Editing a nanobody against a family 31 glycosyl hydrolase

The surface this nanobody covers on its target, a family 31 glycosyl hydrolase from Bacillota, consists mostly of β-strands and adjoining loops, with hydrophobic side chains lying among polar and charged ones. Every structure and outcome here is computed, and none comes from a measurement.

The target sequence, possibly a single domain of the enzyme: MELREALRDYTRELMKEAHEKGAPVMRPLFYEFKNDDKVWDIKDEYLYGPDLLVAPNLYEGAVSREVYLPEGSKWTDARTGSVFEGGQTILVEAPLSSIPVFLRDGRQAYLIGKI

The starting nanobody: QVQLVESGGGLVQAGGSLRLSCAASGRLDSNYVVGWFRQAPGKEREIVGAIALGDGTAYYADSVRGRVTISRDYAQNTVYLQMNSLKPEDTAVYYCAAARFSGTLSPKNPDSWAYWGQGTQVTVSS

Here is the predicted structure of the unmutated complex.
């Protein structure tokens, strides 16, 4: 299943919210996690809406990366369904064919295994 | 199955450096992560750092970040922990650990790791 297709309903909700309330679709981590001092300097992770943390691999040749999970939430690996506490850095496989995505507090759970 | 043997521990003065080695028996292919843990007397075992063998991506705990480096020698099937600017609070038994990397790994969680060495003592004197 293609990523764009799996996210279609969520993206529609985000575009509607952006139109009606001016909420940005893509957000820096500090937009949602102001009280976590570690997120203010993170430039290689972002939020897609309020519920998805996205961590694309930006380094040539790397097939893994570190991902910081903001404090105050639990995070579900959208590829596997595994759940991790926030406030830690984890190691994640990130081959070119797979973008790491984590679901905030069990939200959008229908995406597990689809992206 | 994998067996891990640590070496290189010893007594060192504060401010000094030490390199620990983790020799693996059996093959640690590119699908493994190797980590270093330590346990001070009366304390819980804590992560020091980890390296993904496929691409060299490394994780370091905040308490040691900037003072340690993890590296691998492919020819000797060995992973190293280089520790600099050592402090008395670094005194601990240091353990090597390994896990097969299968999606996501939380380095801090000891349950993430399948294989453990016997440990090597590091003592940092004032």

Numbering runs sequentially along each chain and follows no antibody scheme. The binder's CDR2 loop meets the target around V63 and S64, while CDR3 lies along the target strand from Q88 to E93. Each trial edits the baseline, meaning the best design so far.

What does D55S+T104I do to the starting design? Computed binding goes down sharply, and no reliable pose emerges. In the baseline, CDR2's D55 hydrogen-bonds to target V63 and S64, while CDR3's T104 hydrogen-bonds to target D77 and rests against F84 and I90. Serine has less reach than aspartate and isoleucine lacks a hydroxyl, so either edit could cost polar contacts.

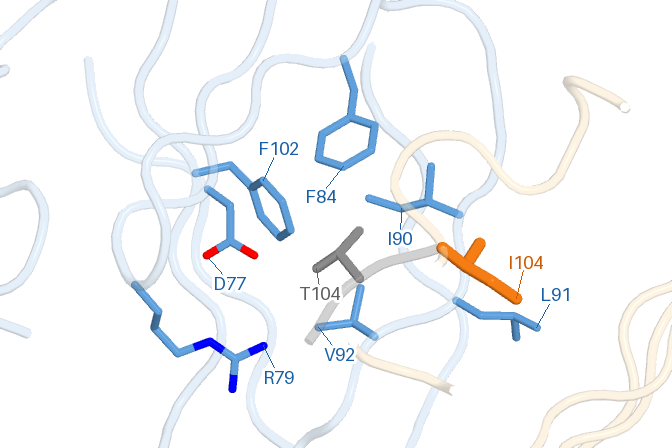
T104I laid onto the baseline pose near target D77, F84 and I90, with the old side chain gray, the new one orange and target residues blue. Each close-up shows one of several predicted models, with close polar atoms joined by dashes; the discussion ignores those that don't recur across predictions.

How does D55I+T104W fare at the same positions? It is expected to be a much weaker binder, with no dependable placement. Isoleucine cannot make the side-chain hydrogen bonds of D55, and tryptophan may be too bulky for the space beside target D77 and F84.

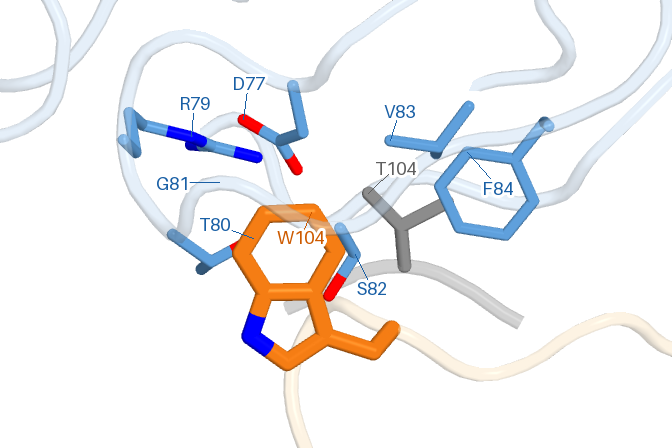
T104W overlaid on the baseline pose, near target D77, T80 and F84.

What follows from F101L+W113Y, both in CDR3? The design is far less likely to bind, by the model. Binder F101 lies against target S64, L91, V92 and E93, whereas W113 has no lasting target contact. Leucine offers less surface and tyrosine might support the loop differently, but without a trustworthy pose the cause stays open.

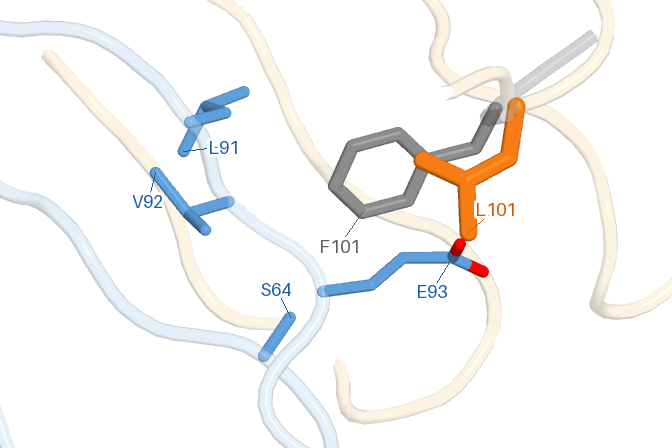
F101L on the baseline pose, with target S64, L91, V92 and E93.

Does A52S+D55S, within CDR2, help or hurt? Computed binding drops steeply, leaving the pose uncertain. Binder A52 only grazes target S64, while D55 bonds to that serine and to the backbone of V63 and S64. Losing the carboxylate is a plausible cause, although D55S is never tested alone.

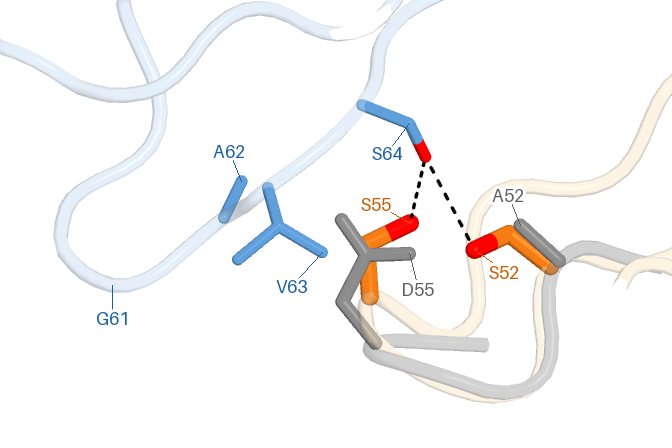
A52S+D55S beside target A62, V63 and S64.

What happens with N31R+F101L? The design is expected to be a stronger binder and becomes the baseline, carrying both edits forward. Binder L101 keeps target L91, V92 and E93 but gives up S64, and binder V33 now meets L91. Position 31, in CDR1, makes no consistent contact before or after, so the contacts do not settle which edit helps. Leucine evidently can serve at 101, which suggests that the earlier loss involves W113Y, unless R31 compensates here.

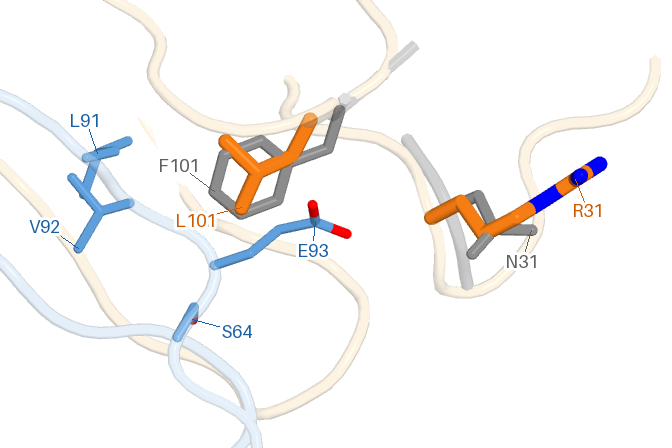
N31R+F101L, with target S64, L91, V92 and E93.

How does this baseline respond to L105Y+P107I in CDR3? Computed binding falls a long way, and the binder cannot be placed with confidence. L105 forms a backbone hydrogen bond with target L91, and P107 sits against target I90 and L91. Tyrosine could in principle keep the backbone bond, so the trouble may be its bulk or the loss of proline's rigidity.

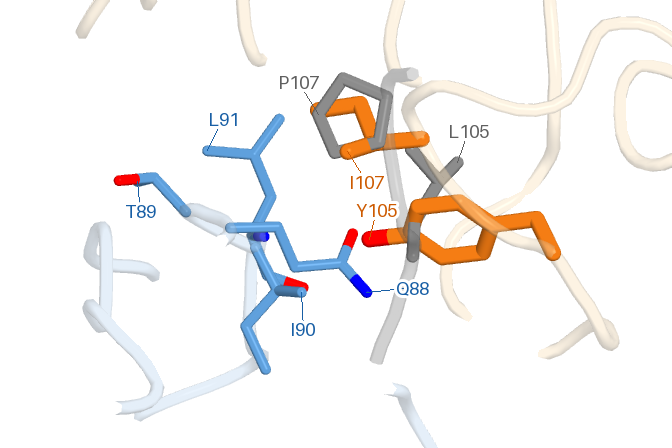
L105Y+P107I on the baseline pose, along target Q88 to L91.

What about T57S+A58V in CDR2? This is expected to be a far weaker binder, without a settled pose. Binder T57 hydrogen-bonds to target S64 and leans on R65, while A58 just brushes target E66. Serine keeps the hydroxyl but loses a methyl group, and valine adds branching next door. Either might unsettle the fit.

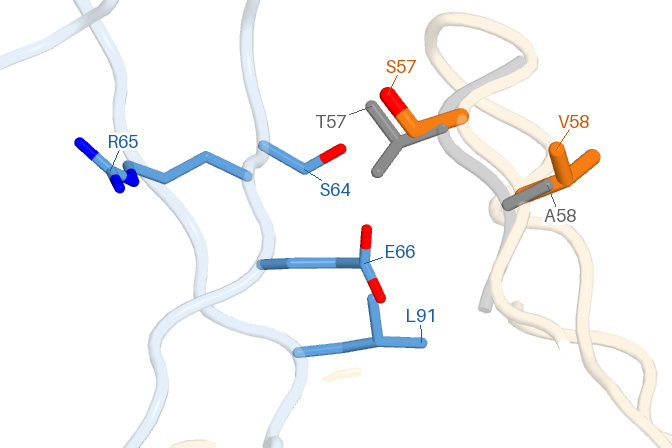
T57S+A58V overlaid on the baseline pose, near target S64, R65 and E66.

Where does L101G+G103K lead? By the model, binding becomes much less likely, and no clear pose is found. Glycine removes the side chain that covers target L91, V92 and E93. Binder G103 holds target E93 through its backbone, and lysine might disfavor the loop shape that allows this.

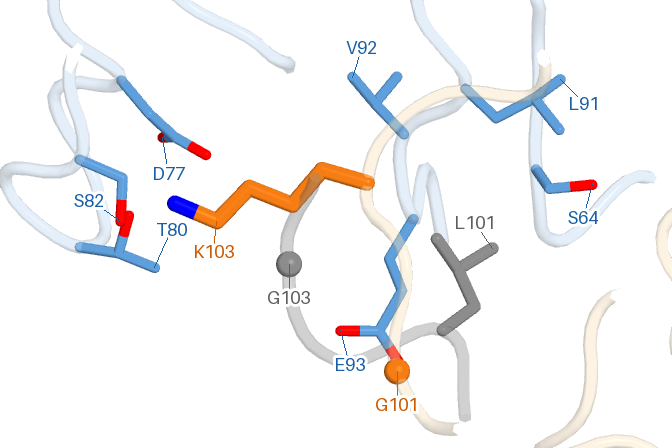
L101G+G103K on the baseline pose, with target D77, L91 and E93.

What is the effect of D55R+T57S? Computed binding goes down. Binder R55 lies against target G61 and A62 and makes a backbone bond with V63, but the bonds to S64 from both edited positions disappear. Binder S57 touches target E66 instead of R65. Elsewhere, binder Y59 gains a backbone hydrogen bond to E66 and L101 loses target L91. The new contacts apparently do not repay the lost ones.

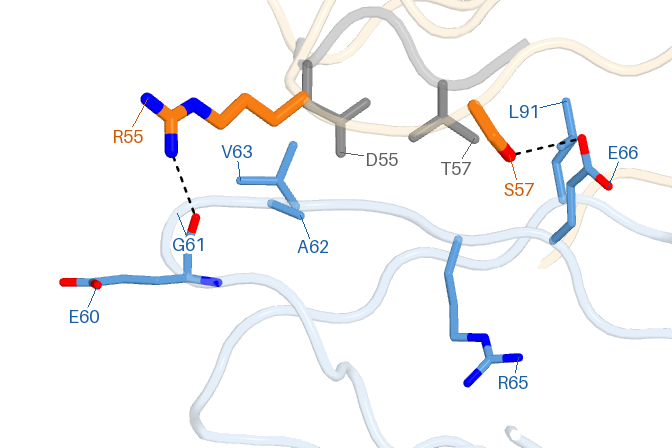
D55R+T57S among target G61, A62, V63, R65 and E66.

How does Y59Q+P107I compare with the baseline? It is expected to be a much weaker binder, and its pose is unresolved. CDR2's Y59 rests on target T89, and CDR3's P107 on I90 and L91. Both edits remove a ring from the same target strand, which may loosen the packing there.

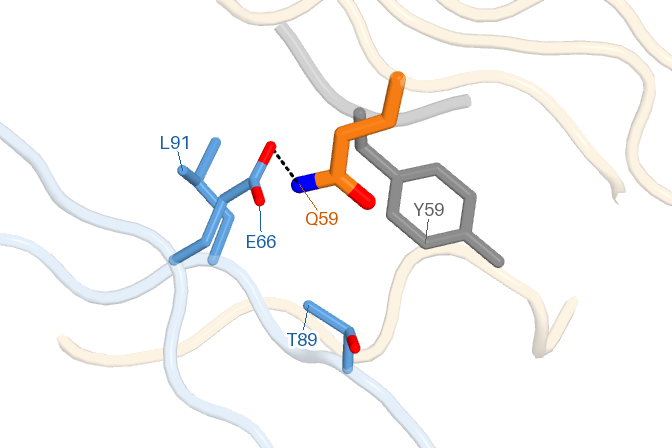
Y59Q beside target E66, T89 and L91.

What comes of L101S+P107S? Computed binding goes far down, with no credible pose. These two binder residues together cover target I90 through E93. Small polar serines would probably leave the hydrophobic part of that stretch poorly covered.

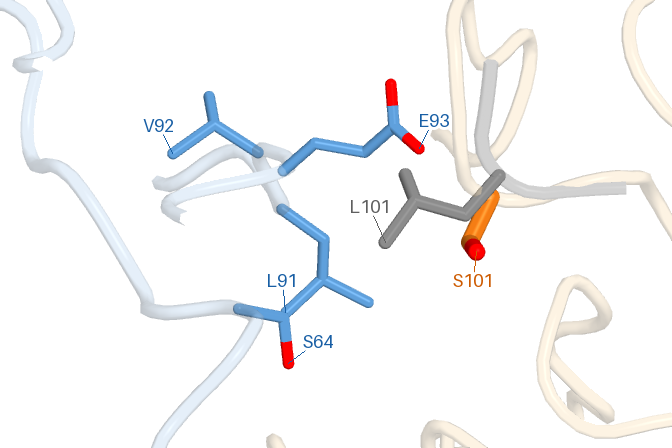
L101S laid onto the baseline pose, near target L91, V92 and E93.

And what of G103H+P107L? Computed binding stays about the same, so neither edit is kept. Binder H103 preserves the backbone bonds to target E93, adds one to R79 and touches T80, while L107 covers target I90 and L91 as proline does. Neither glycine nor proline appears indispensable, yet the added contacts bring no clear net gain.

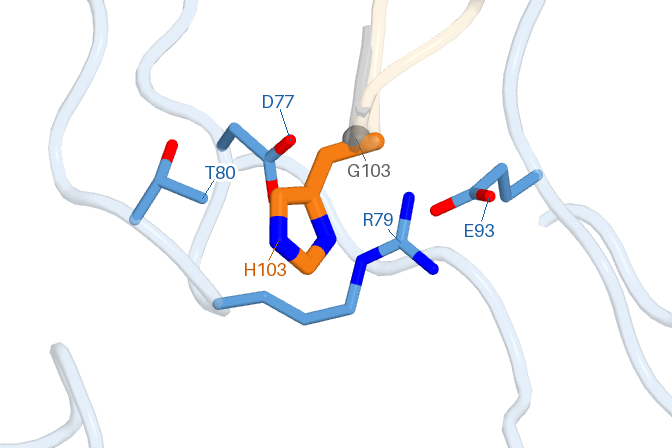
G103H with target D77, R79, T80 and E93.

What does G103F+S106Y do in the same loop? The design is far less likely to bind, by the model, and has no reliable placement. Binder S106 sits against target F84 and hydrogen-bonds to Q88, where tyrosine may not fit. Since histidine can be accommodated at 103, suspicion leans toward S106Y, though phenylalanine could also be responsible.

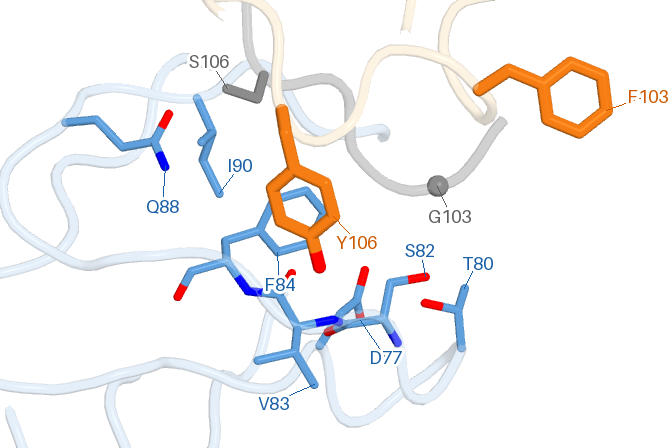
G103F+S106Y on the baseline pose, near target T80, F84 and Q88.

How does T57R+L101P turn out? Computed binding declines heavily, and the pose is in doubt. Arginine removes the hydroxyl that bonds to target S64 and brings positive charge near target R65. Proline could both distort CDR3 and reduce its coverage of target L91 to E93.

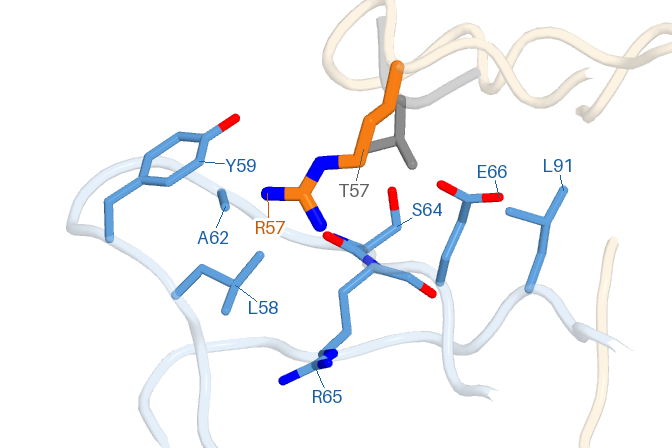
T57R overlaid on the baseline pose, with target S64, R65 and E66.

What results from G54L+A58V in CDR2? The design is expected to be a far weaker binder, and it adopts a different pose. In the baseline, G54 and A58 only skim target V63 and E66, respectively. Afterward, L54 lightly touches target K21 to P24 and Y31, and V58 has no steady partner. The original arrangement may lack room for one or both larger side chains.

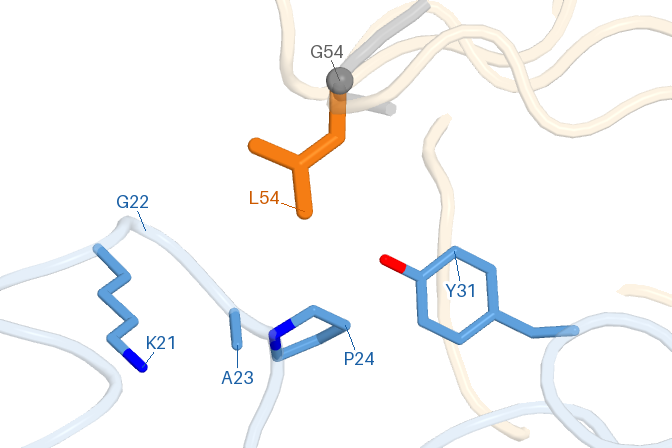
G54L with the old binder laid onto the new pose, near target K21 to P24 and Y31.

Does L105R+S106T change the prediction? Computed binding goes down greatly, with no convincing pose. Binder L105 pairs its backbone with target L91, and S106 meets target F84 and Q88. Arginine brings charge near a hydrophobic patch, and threonine's extra methyl may crowd it.

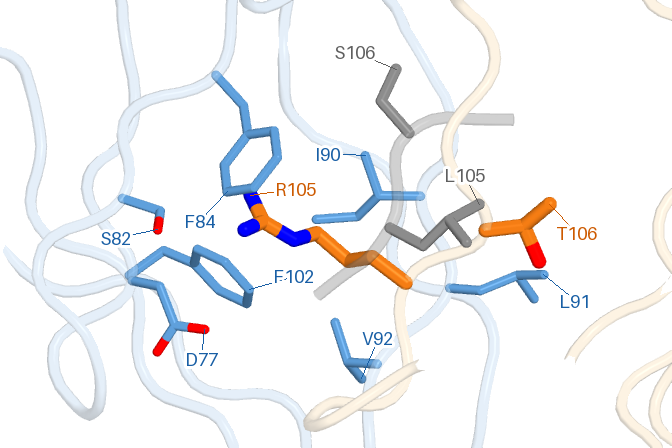
L105R+S106T on the baseline pose, near target F84, I90 and L91.

What does A58T+T104S bring? The design is more likely to bind, by the model, and both edits enter the baseline. Binder T58 only brushes target E66, as alanine does. S104 keeps the hydrogen bond to target D77 and the contact with F84, but drops threonine's contacts with I90 and V92. A smaller residue may let the loop sit more easily, though the contacts alone neither explain the gain nor assign it to one edit.

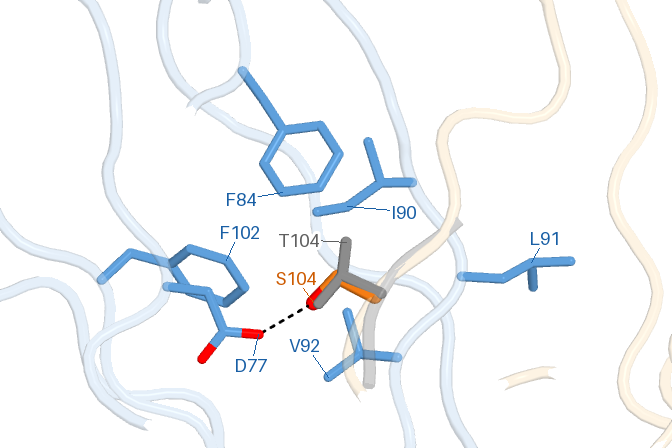
T104S among target D77, F84, I90 and V92.

The best design overall carries N31R+A58T+F101L+T104S and is expected to be a much stronger binder than the starting nanobody.

Its sequence: QVQLVESGGGLVQAGGSLRLSCAASGRLDSRYVVGWFRQAPGKEREIVGAIALGDGTTYYADSVRGRVTISRDYAQNTVYLQMNSLKPEDTAVYYCAAARLSGSLSPKNPDSWAYWGQGTQVTVSS

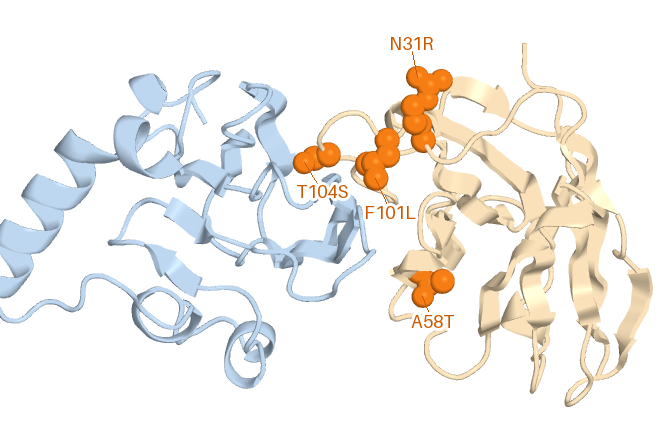
The final complex, with the target pale blue, the binder pale orange and side chains that differ from the start as orange spheres.

The predictions favor a binder whose CDR3 pairs its backbone at 103 and 105 with target E93 and L91. Hydrophobic side chains surround that pairing: leucine at 101, proline or possibly leucine at 107, and V33 and Y59 from outside the loop. Small hydroxyl-bearing residues suit 104 and 106, where they bond to target D77 and Q88 beside F84. In CDR2, the favored residues are aspartate at 55 and threonine at 57, both bonding to target S64. Binder K108 adds a contact with target Q88, and framework D62 forms a salt bridge with target K38.

Because the edits come in pairs, warnings about single positions are inferences. The predictions disfavor giving up the CDR2 hydrogen bonds, putting glycine, serine or proline at 101, and adding bulk at 104 through 106.